# Designing a minibinder against methyltransferase type 11

The target is methyltransferase type 11 from Actinomycetes.

Target sequence: MDASTEELRDAHDVLSEFYATHLAGVLDTMPVERAMLNLFAELTLTVGTEVADVGCGTGRLLPYLADRGLTPRGVDLSPKMIEVAEREHPGFPYAVADLRDLPFDDATLAGVVCWFSLIFLAPPARTPAFTELARVLKPGGYLVTAFKHGDGTRRRTGRSNSLGVDFDRYWLSPEEMTARFTQAGLSPVFQGHVPPEENDPPYGYMLVRRITG

Starting binder: MSEQELIIEIFVKILEEIYKEVKKKDPEKGLFAIFRNPKGTKIKSKLFPGDADFDELKEIAKKNFAKEEFTLSVYIVKSEEEAEKYRKEYEKR

Structure prediction before any mutation:
């Protein structure tokens, strides 16, 4: 495991209990994000029910996805996040995994959720990660992602700084995201933007579909 | 009904859901939706609130995009001027 991946894992291990408290109930206050997850669920159900929340953190999305008729499981780089997820949301499968080496066979998932989890990918890690995300999706399967919108540059500021924990994150460029998804065989079908007065930084949303032929 | 028509119906249903939540939070805001084919030779857009409803958007989208790939882009906007800015950006692509 390289040094930046170890730093990311270790930082999220420290933050796991804070996120369990701070993110509880947040989805209830985020109607645009619920609508994006509803869109993902309705489209994914035309393909199958098996989905993974990649970068699941405390597991908070898994019950929501299950209530939409999906069969979700969670993966996260942080063992402490998985421990929290198993405690807070028991009854779902979880695994510790790097985005670049997911514990799924080729073309087994109808859908993948990356909810603010791609923002931690340093540039050298992006091609392997996007290839891996495409690999695990069925042809015609869907991936939905939410991310902090920006120009792709590295950031070390944010709420984690006020808690004495620093690590890299990237406010992602929709243009780069589109290019990388396309390169991996995932065609963008939906994108959305929440402007700065709603969030700071702005949020972006993309739904992509694995090309069938 | 084709697979693309079903996808369009789901997209427009979700757009209406987003619109209702946006208006509930801030009645002064609107929703601007852009359908675009990959080549950019066919672009259809609508502002909500506006002179069309979501059923009309659905029919426009089916008529124009049921047989080809498309991307739907969605923006929360505070004015018609802001929506026009996004429309012009997509026409330049």
């Amino acid at each position: 495991m390289d040094a930046s991946t170890e730093e990311l894992r270790d930082a999220h291990d420290v933050l796991s209990e804070f996120y369990a408290t701070h993110l509880a109930g947040v989805l209830d206050t985020m109607p645009v994000e619920r609508a994006m997850l509803n869109l993902f669920a309705e489209l994914t159900l035309t393909v199958g029910t098996e989905v993974a929340d990649v970068g699941c953190g405390t597991g908070r999305l898994l019950p929501y996805l299950a209530d939409r008729g999906l069969t979700p499981r969670g993966v996260d780089l942080s063992p402490k996040m998985i421990e929290v997820a198993e405690r807070e949301h028991p009854g779902f499968p979880y695994a510790v995994a790097d985005l670049r080496d997911l514990p799924f066979d080729d073309a087994t998932l109808a859908g993948v959720v990356c909810w603010f989890s791609l923002i931690f990918l340093a540039p050298p890690a992006r091609t392997p990660a996007f290839t891996e995300l495409a690999r695990v999706l069925k042809p015609g399967g869907y991936l939905v992602t939410a991310f902090k919108h920006g120009d792709g540059t590295r950031r070390r500021t944010g709420r984690s700084n006020s808690l004495g924990v620093d690590f890299d994150r990237y406010w992602l460029s929709p243009e780069e995201m589109t290019a990388r998804f396309t390169q991996a065989g995932l065609s963008p079908v939906f994108q959305g933007h929440v402007p700065p007065e709603e969030n700071d930084p702005p949020y972006g949303y993309m739904l992509v579909r694995r090309i069938t032929g | 009904m084709s697979e693309q028509e079903l996808i369009i119906e789901i997209f427009v249903k979700i757009l209406e859901e987003i619109y209702k939540e946006v208006k509930k939070k801030d009645p002064e805001k609107g929703l601007f939706a852009i359908f675009r084919n990959p080549k950019g030779t066919k672009i259809k857009s609508k502002l909500f609130p506006g002179d069309a409803d979501f059923d009309e958007l659905k029919e426009i989208a089916k008529k124009n995009f049921a047989k080809e790939e498309f991307t739907l882009s969605v923006y929360i906007v505070k004015s018609e001027e802001e929506a026009e800015k996004y429309r012009k950006e997509y026409e330049k692509r």

Nothing here was measured experimentally; all structures and effects on binding are computational predictions.

## E17Y/E21Q/E69K/V74K

The predicted effect of E17Y/E21Q/E69K/V74K is strongly negative, so the starting design remains the running best. In that design, E21 on the binder's first helix rests against target P31. Binder V74, on the third strand, packs against target F190 and makes backbone hydrogen bonds to Q191 and H193. A charge beside F190 could be costly, but the variant cannot be placed reliably on the target, so its contacts offer no explanation.

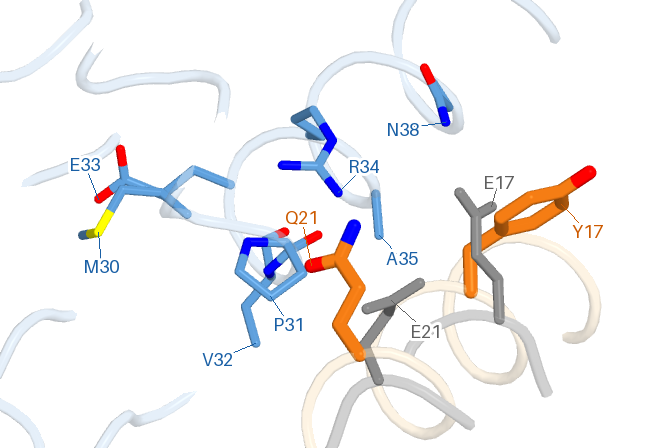
E17Y/E21Q overlaid on the earlier pose near target P31, R34 and N38, with old side chains gray, new ones orange and target residues blue. The close-ups each come from a single predicted structure, whose polar contacts are dashed; a bond that most other predictions lack is treated as absent in the text.

## P38K/I76V

P38K/I76V comes out ahead in the prediction and becomes the running best. Binder I76 only grazes the target, whereas V76 packs against target V194 and P195 and forms a backbone hydrogen bond with H193. The extended strand pairing may outweigh binder I7 and F11 losing their packing on target L43. Neither residue at binder position 38 makes a steady contact here.

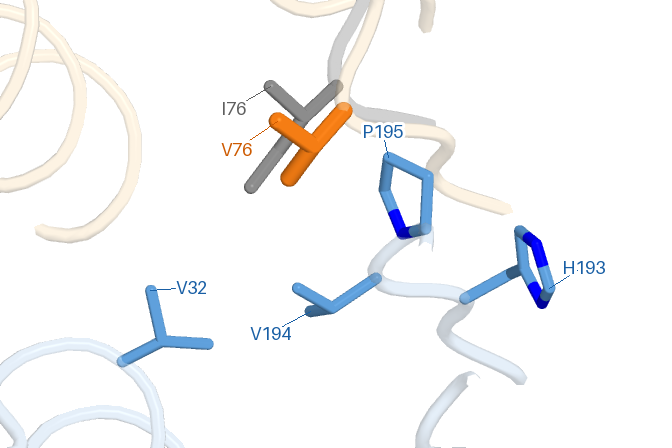
I76V beside target H193, V194 and P195.

## E17I/E21T/F70I

With E17I/E21T/F70I the modelled interface deteriorates sharply, and the design is dropped. Binder I17 takes over target P31 as the shorter T21 withdraws, while I70 remains peripheral. Contacts shift along the first helix: some packing is gained, but binder K13 loses its salt bridge to target E42, and binder I14 leaves target A35. The helix may be seated less well.

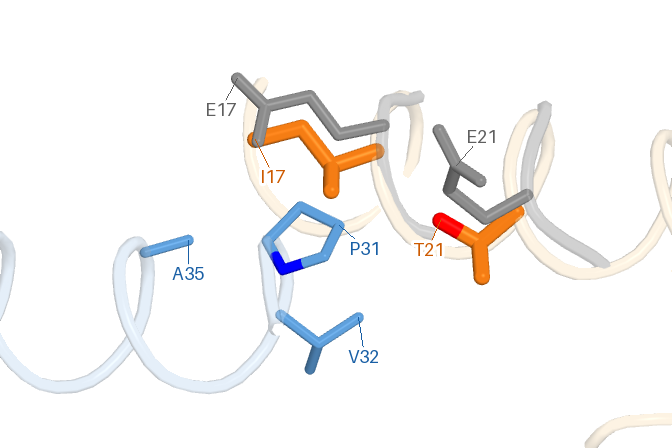
E17I/E21T near target P31, V32 and A35, with the old binder overlaid on the new pose.

## L6R/I18L/T71M

L6R/I18L/T71M has a positive predicted effect and is carried forward. Binder L18 settles onto target V32 and A35, which isoleucine only brushes in the preceding running best. Where binder T71 packs on target V189 alone, the long, flexible methionine spans P188 through Q191. Binder R6 has no steady partner, but E21 gains a salt bridge to target R34 and binder I7 returns to target L43. Better nonpolar fit on both helix and strand is a plausible explanation.

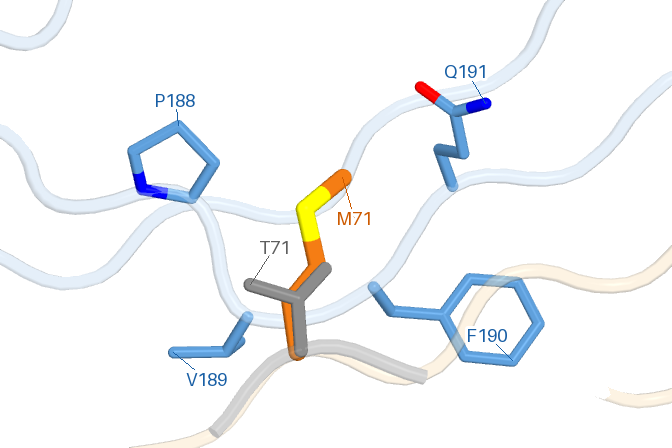
T71M against target P188, V189, F190 and Q191.

## K13H/K38L/S73G

In the prediction, K13H/K38L/S73G falls behind the running best. Binder H13 gives up the lysine's salt bridge to target E42. Binder K38 by now hydrogen-bonds to target S187 and the backbone of P188, which a leucine side chain cannot do. Binder position 73 barely reaches target Q191 either way, so the lost polar contacts are the likelier cause.

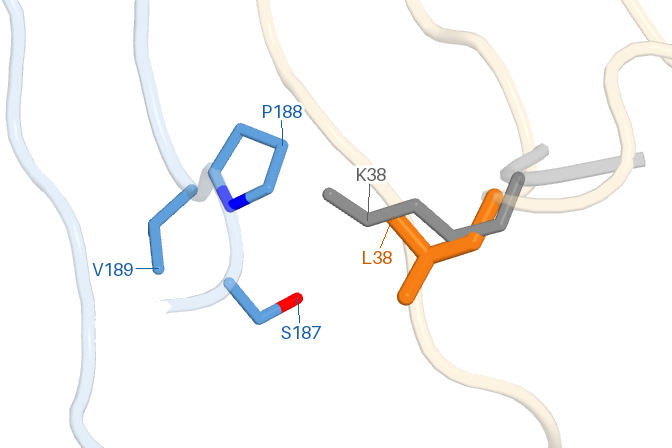
K38L beside target S187, P188 and V189.

## I7V/M71G

I7V/M71G comes out far behind in the prediction and is not kept. Binder V7 only skims target L43, and binder G71 loses all of methionine's packing along the target strand. The bond from binder K38 to the target P188 backbone also disappears. Both substitutions remove nonpolar surface, and glycine may also loosen the binder's strand.

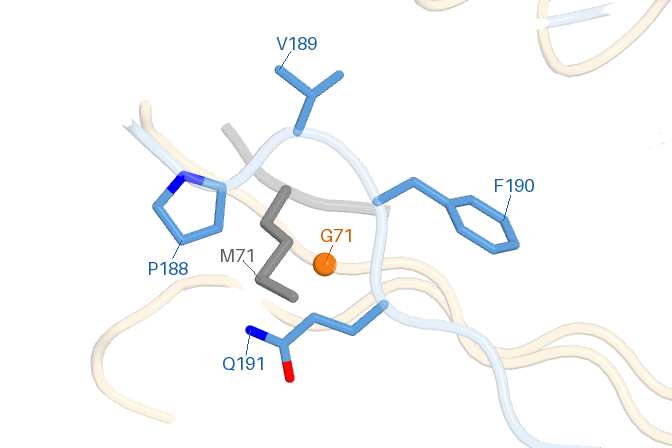
M71G opposite target P188 through Q191.

## E3D/K25W/M71A/Y86F

The modelled interface deteriorates greatly with E3D/K25W/M71A/Y86F, leaving the running best in place. Binder D3 loses the salt bridge to target R209. Binder W25 keeps target P31 but drops a hydrogen bond to the T29 backbone, and binder A71 retains only target V189. Without its hydroxyl, binder F86 neither bonds to nor packs against target H193. With a loss at every site, none can be singled out.

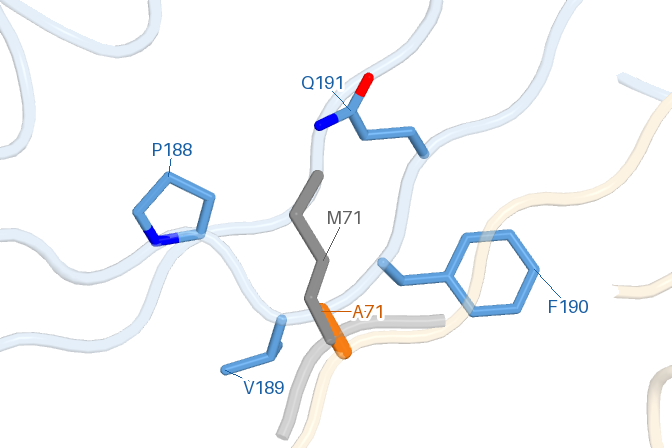
M71A alongside target P188 through Q191.

## I14K/E17L/Y75F

For I14K/E17L/Y75F the predicted effect is negative, and the design is set aside. Binder K14 gains a salt bridge to target E42 but abandons A35, suggesting that this spot prefers a compact nonpolar group. Binder L17 finds no steady partner, and F75 lies against target H193 just as tyrosine does. Packing is also lost between binder I7 and target L43, and between binder M71 and target F190.

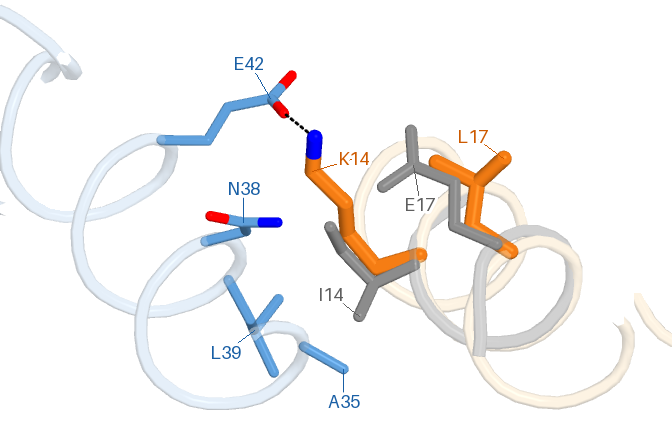
I14K/E17L near target A35, N38, L39 and E42.

## F11I/L72A/E82Q

F11I/L72A/E82Q improves the modelled interface, giving a new running best. Binder I11 keeps target L39 and trades V189 for F190. Binder A72 preserves both its backbone pairing and its packing on target F190, while binder Q82 stays marginal. Binder L15 now reaches F190 as M71 leaves it, and binder L18 adds target P31. Smaller side chains at 11 and 72 may let the helix settle closer.

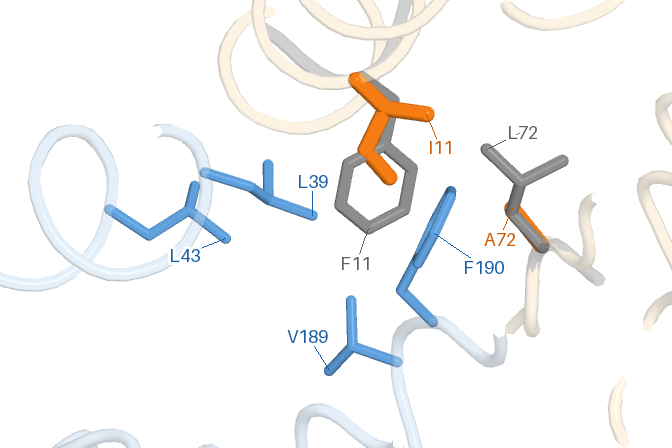
L72A and F11I around target L39, L43, V189 and F190.

## I10V/K25I

The predicted effect of I10V/K25I is roughly neutral, so the running best stands. Binder V10 keeps target E42 and L43 and adds L39. Binder I25 exchanges a hydrogen bond to the target T29 backbone for packing on P31, perhaps an even trade.

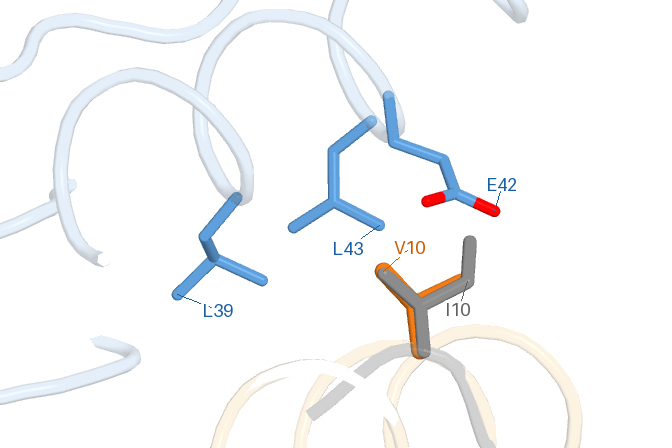
I10V against target L39, E42 and L43.

## I14W/K38I

I14W/K38I comes out behind in the prediction and is discarded. Binder W14 holds target N38 and L39 but, like lysine at this position, loses A35. Binder I38 forfeits the hydrogen bonds to target S187 and P188, as leucine does. Either loss could account for the result.

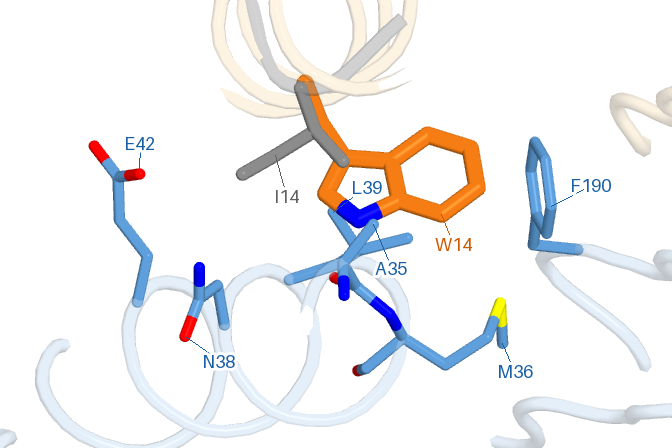
I14W among target A35, N38, L39 and F190.

## I7H/L18F/F70W

I7H/L18F/F70W has a strongly negative predicted effect and is not adopted. The contacts do not explain it. Binder H7 keeps target L43 and adds a hydrogen bond to Y142, binder F18 covers the same residues as leucine, and binder W70 packs more fully on target V189. Crowding, or partial burial of the polar histidine, is a possibility.

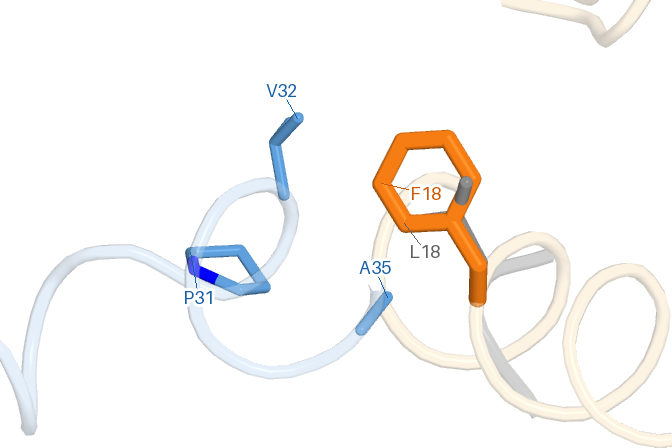
L18F over target P31, V32 and A35.

## I10V/E21D/M71V/Y90H

With I10V/E21D/M71V/Y90H the modelled interface improves, and all four substitutions are kept. Binder D21 retains the salt bridge to target R34 while also packing on P31, as binder K25 now does. Binder V71 lets go of target V189 but holds P188 and Q191; valine's preference for strands may compensate. Binder V10 keeps isoleucine's partners, and position 90 has no steady contact before or after. The closer fit around target P31 may contribute, though no substitution is isolated.

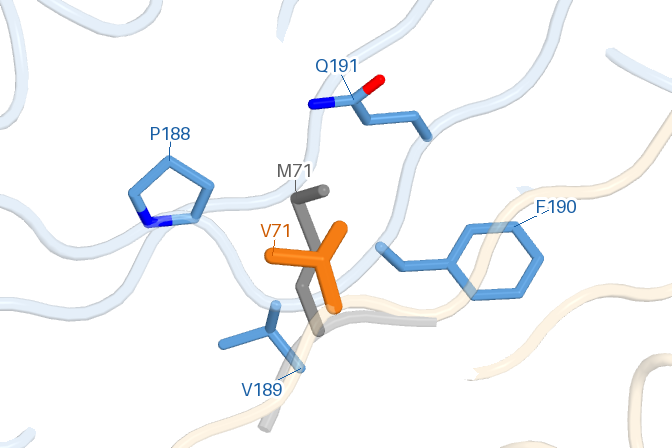
M71V beside target P188 through Q191.

## I11W/L15V/Q82R

The prediction puts I11W/L15V/Q82R far behind the running best. Binder W11 still contacts target L39 and F190, binder V15 still meets F190, and binder R82 gains a salt bridge to target E197. The one loss, binder K25 on target P31, hardly explains so large a drop. Tryptophan may be too bulky between helix and strand.

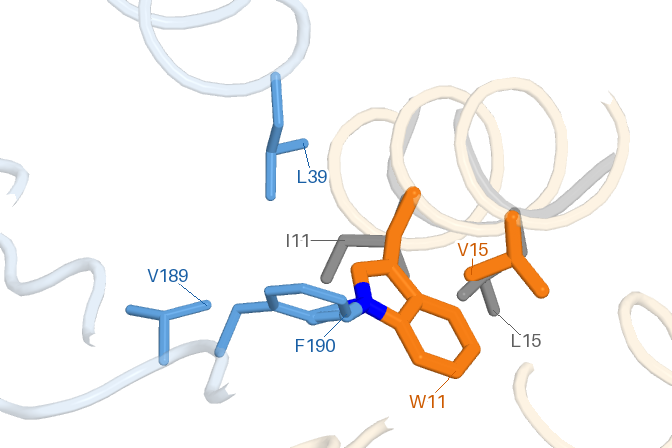
I11W/L15V near target L39, V189 and F190.

## V10F/K29H

V10F/K29H comes out about level in the prediction and is not carried forward. Binder F10 lies on target E42 and L43 as valine does, suggesting room to spare. Binder H29 replaces the salt bridge to target E198 with a hydrogen bond and packing against the same residue.

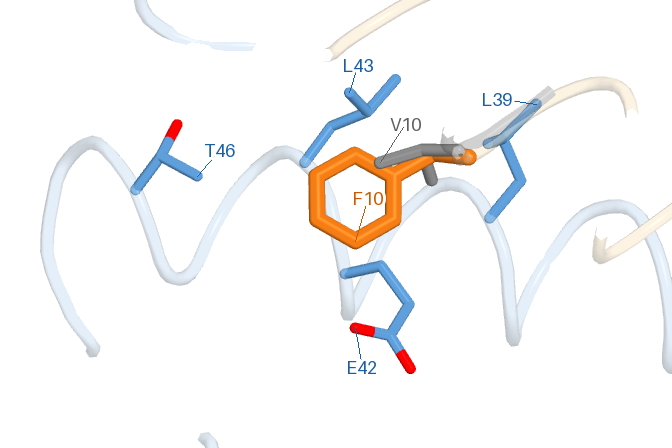
V10F beside target L39, E42, L43 and T46.

## The final design and what the predictions favor

The best design overall is L6R/I10V/F11I/I18L/E21D/P38K/T71V/L72A/I76V/E82Q/Y90H, which comes out far ahead of the start in the prediction and has a confidently modelled interface.

Final binder: MSEQERIIEVIVKILEELYKDVKKKDPEKGLFAIFRNKKGTKIKSKLFPGDADFDELKEIAKKNFAKEEFVASVYVVKSEEQAEKYRKEHEKR

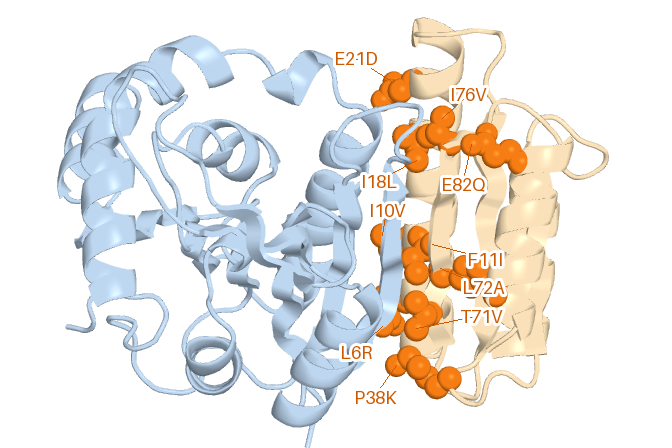
The final complex, with the target pale blue, the binder pale orange and side chains that differ from the start as orange spheres.

The predictions favor a binder strand paired through its backbone with target V189, Q191 and H193, next to a helix whose aliphatic face covers target P31, V32, A35, L39, L43 and F190. Binder I7, I11, I14, L15 and L18 form that face, while position 10 tolerates valine, isoleucine or phenylalanine. On the binder strand, the favored pattern is methionine or valine at 71, alanine at 72 and valine at 74 and 76, with Y75 and helical Y86 against target H193.

Around this core, the better-scoring models pair binder E3, K13, D21 and K29 with target R209, E42, R34 and E198, respectively, and use binder K38 to hydrogen-bond to target S187 and P188.

What to avoid is less certain, because the substitutions come in groups. Designs fall behind in the prediction when they cut binder position 71 to glycine or alanine, make 17 or 38 hydrophobic, remove the acid at 21, put lysine at 14 or 74, or introduce tryptophan at 11 or 14 or phenylalanine at 18. Overall, the predictions favor moderately sized nonpolar side chains in the center and matched charges at the rim.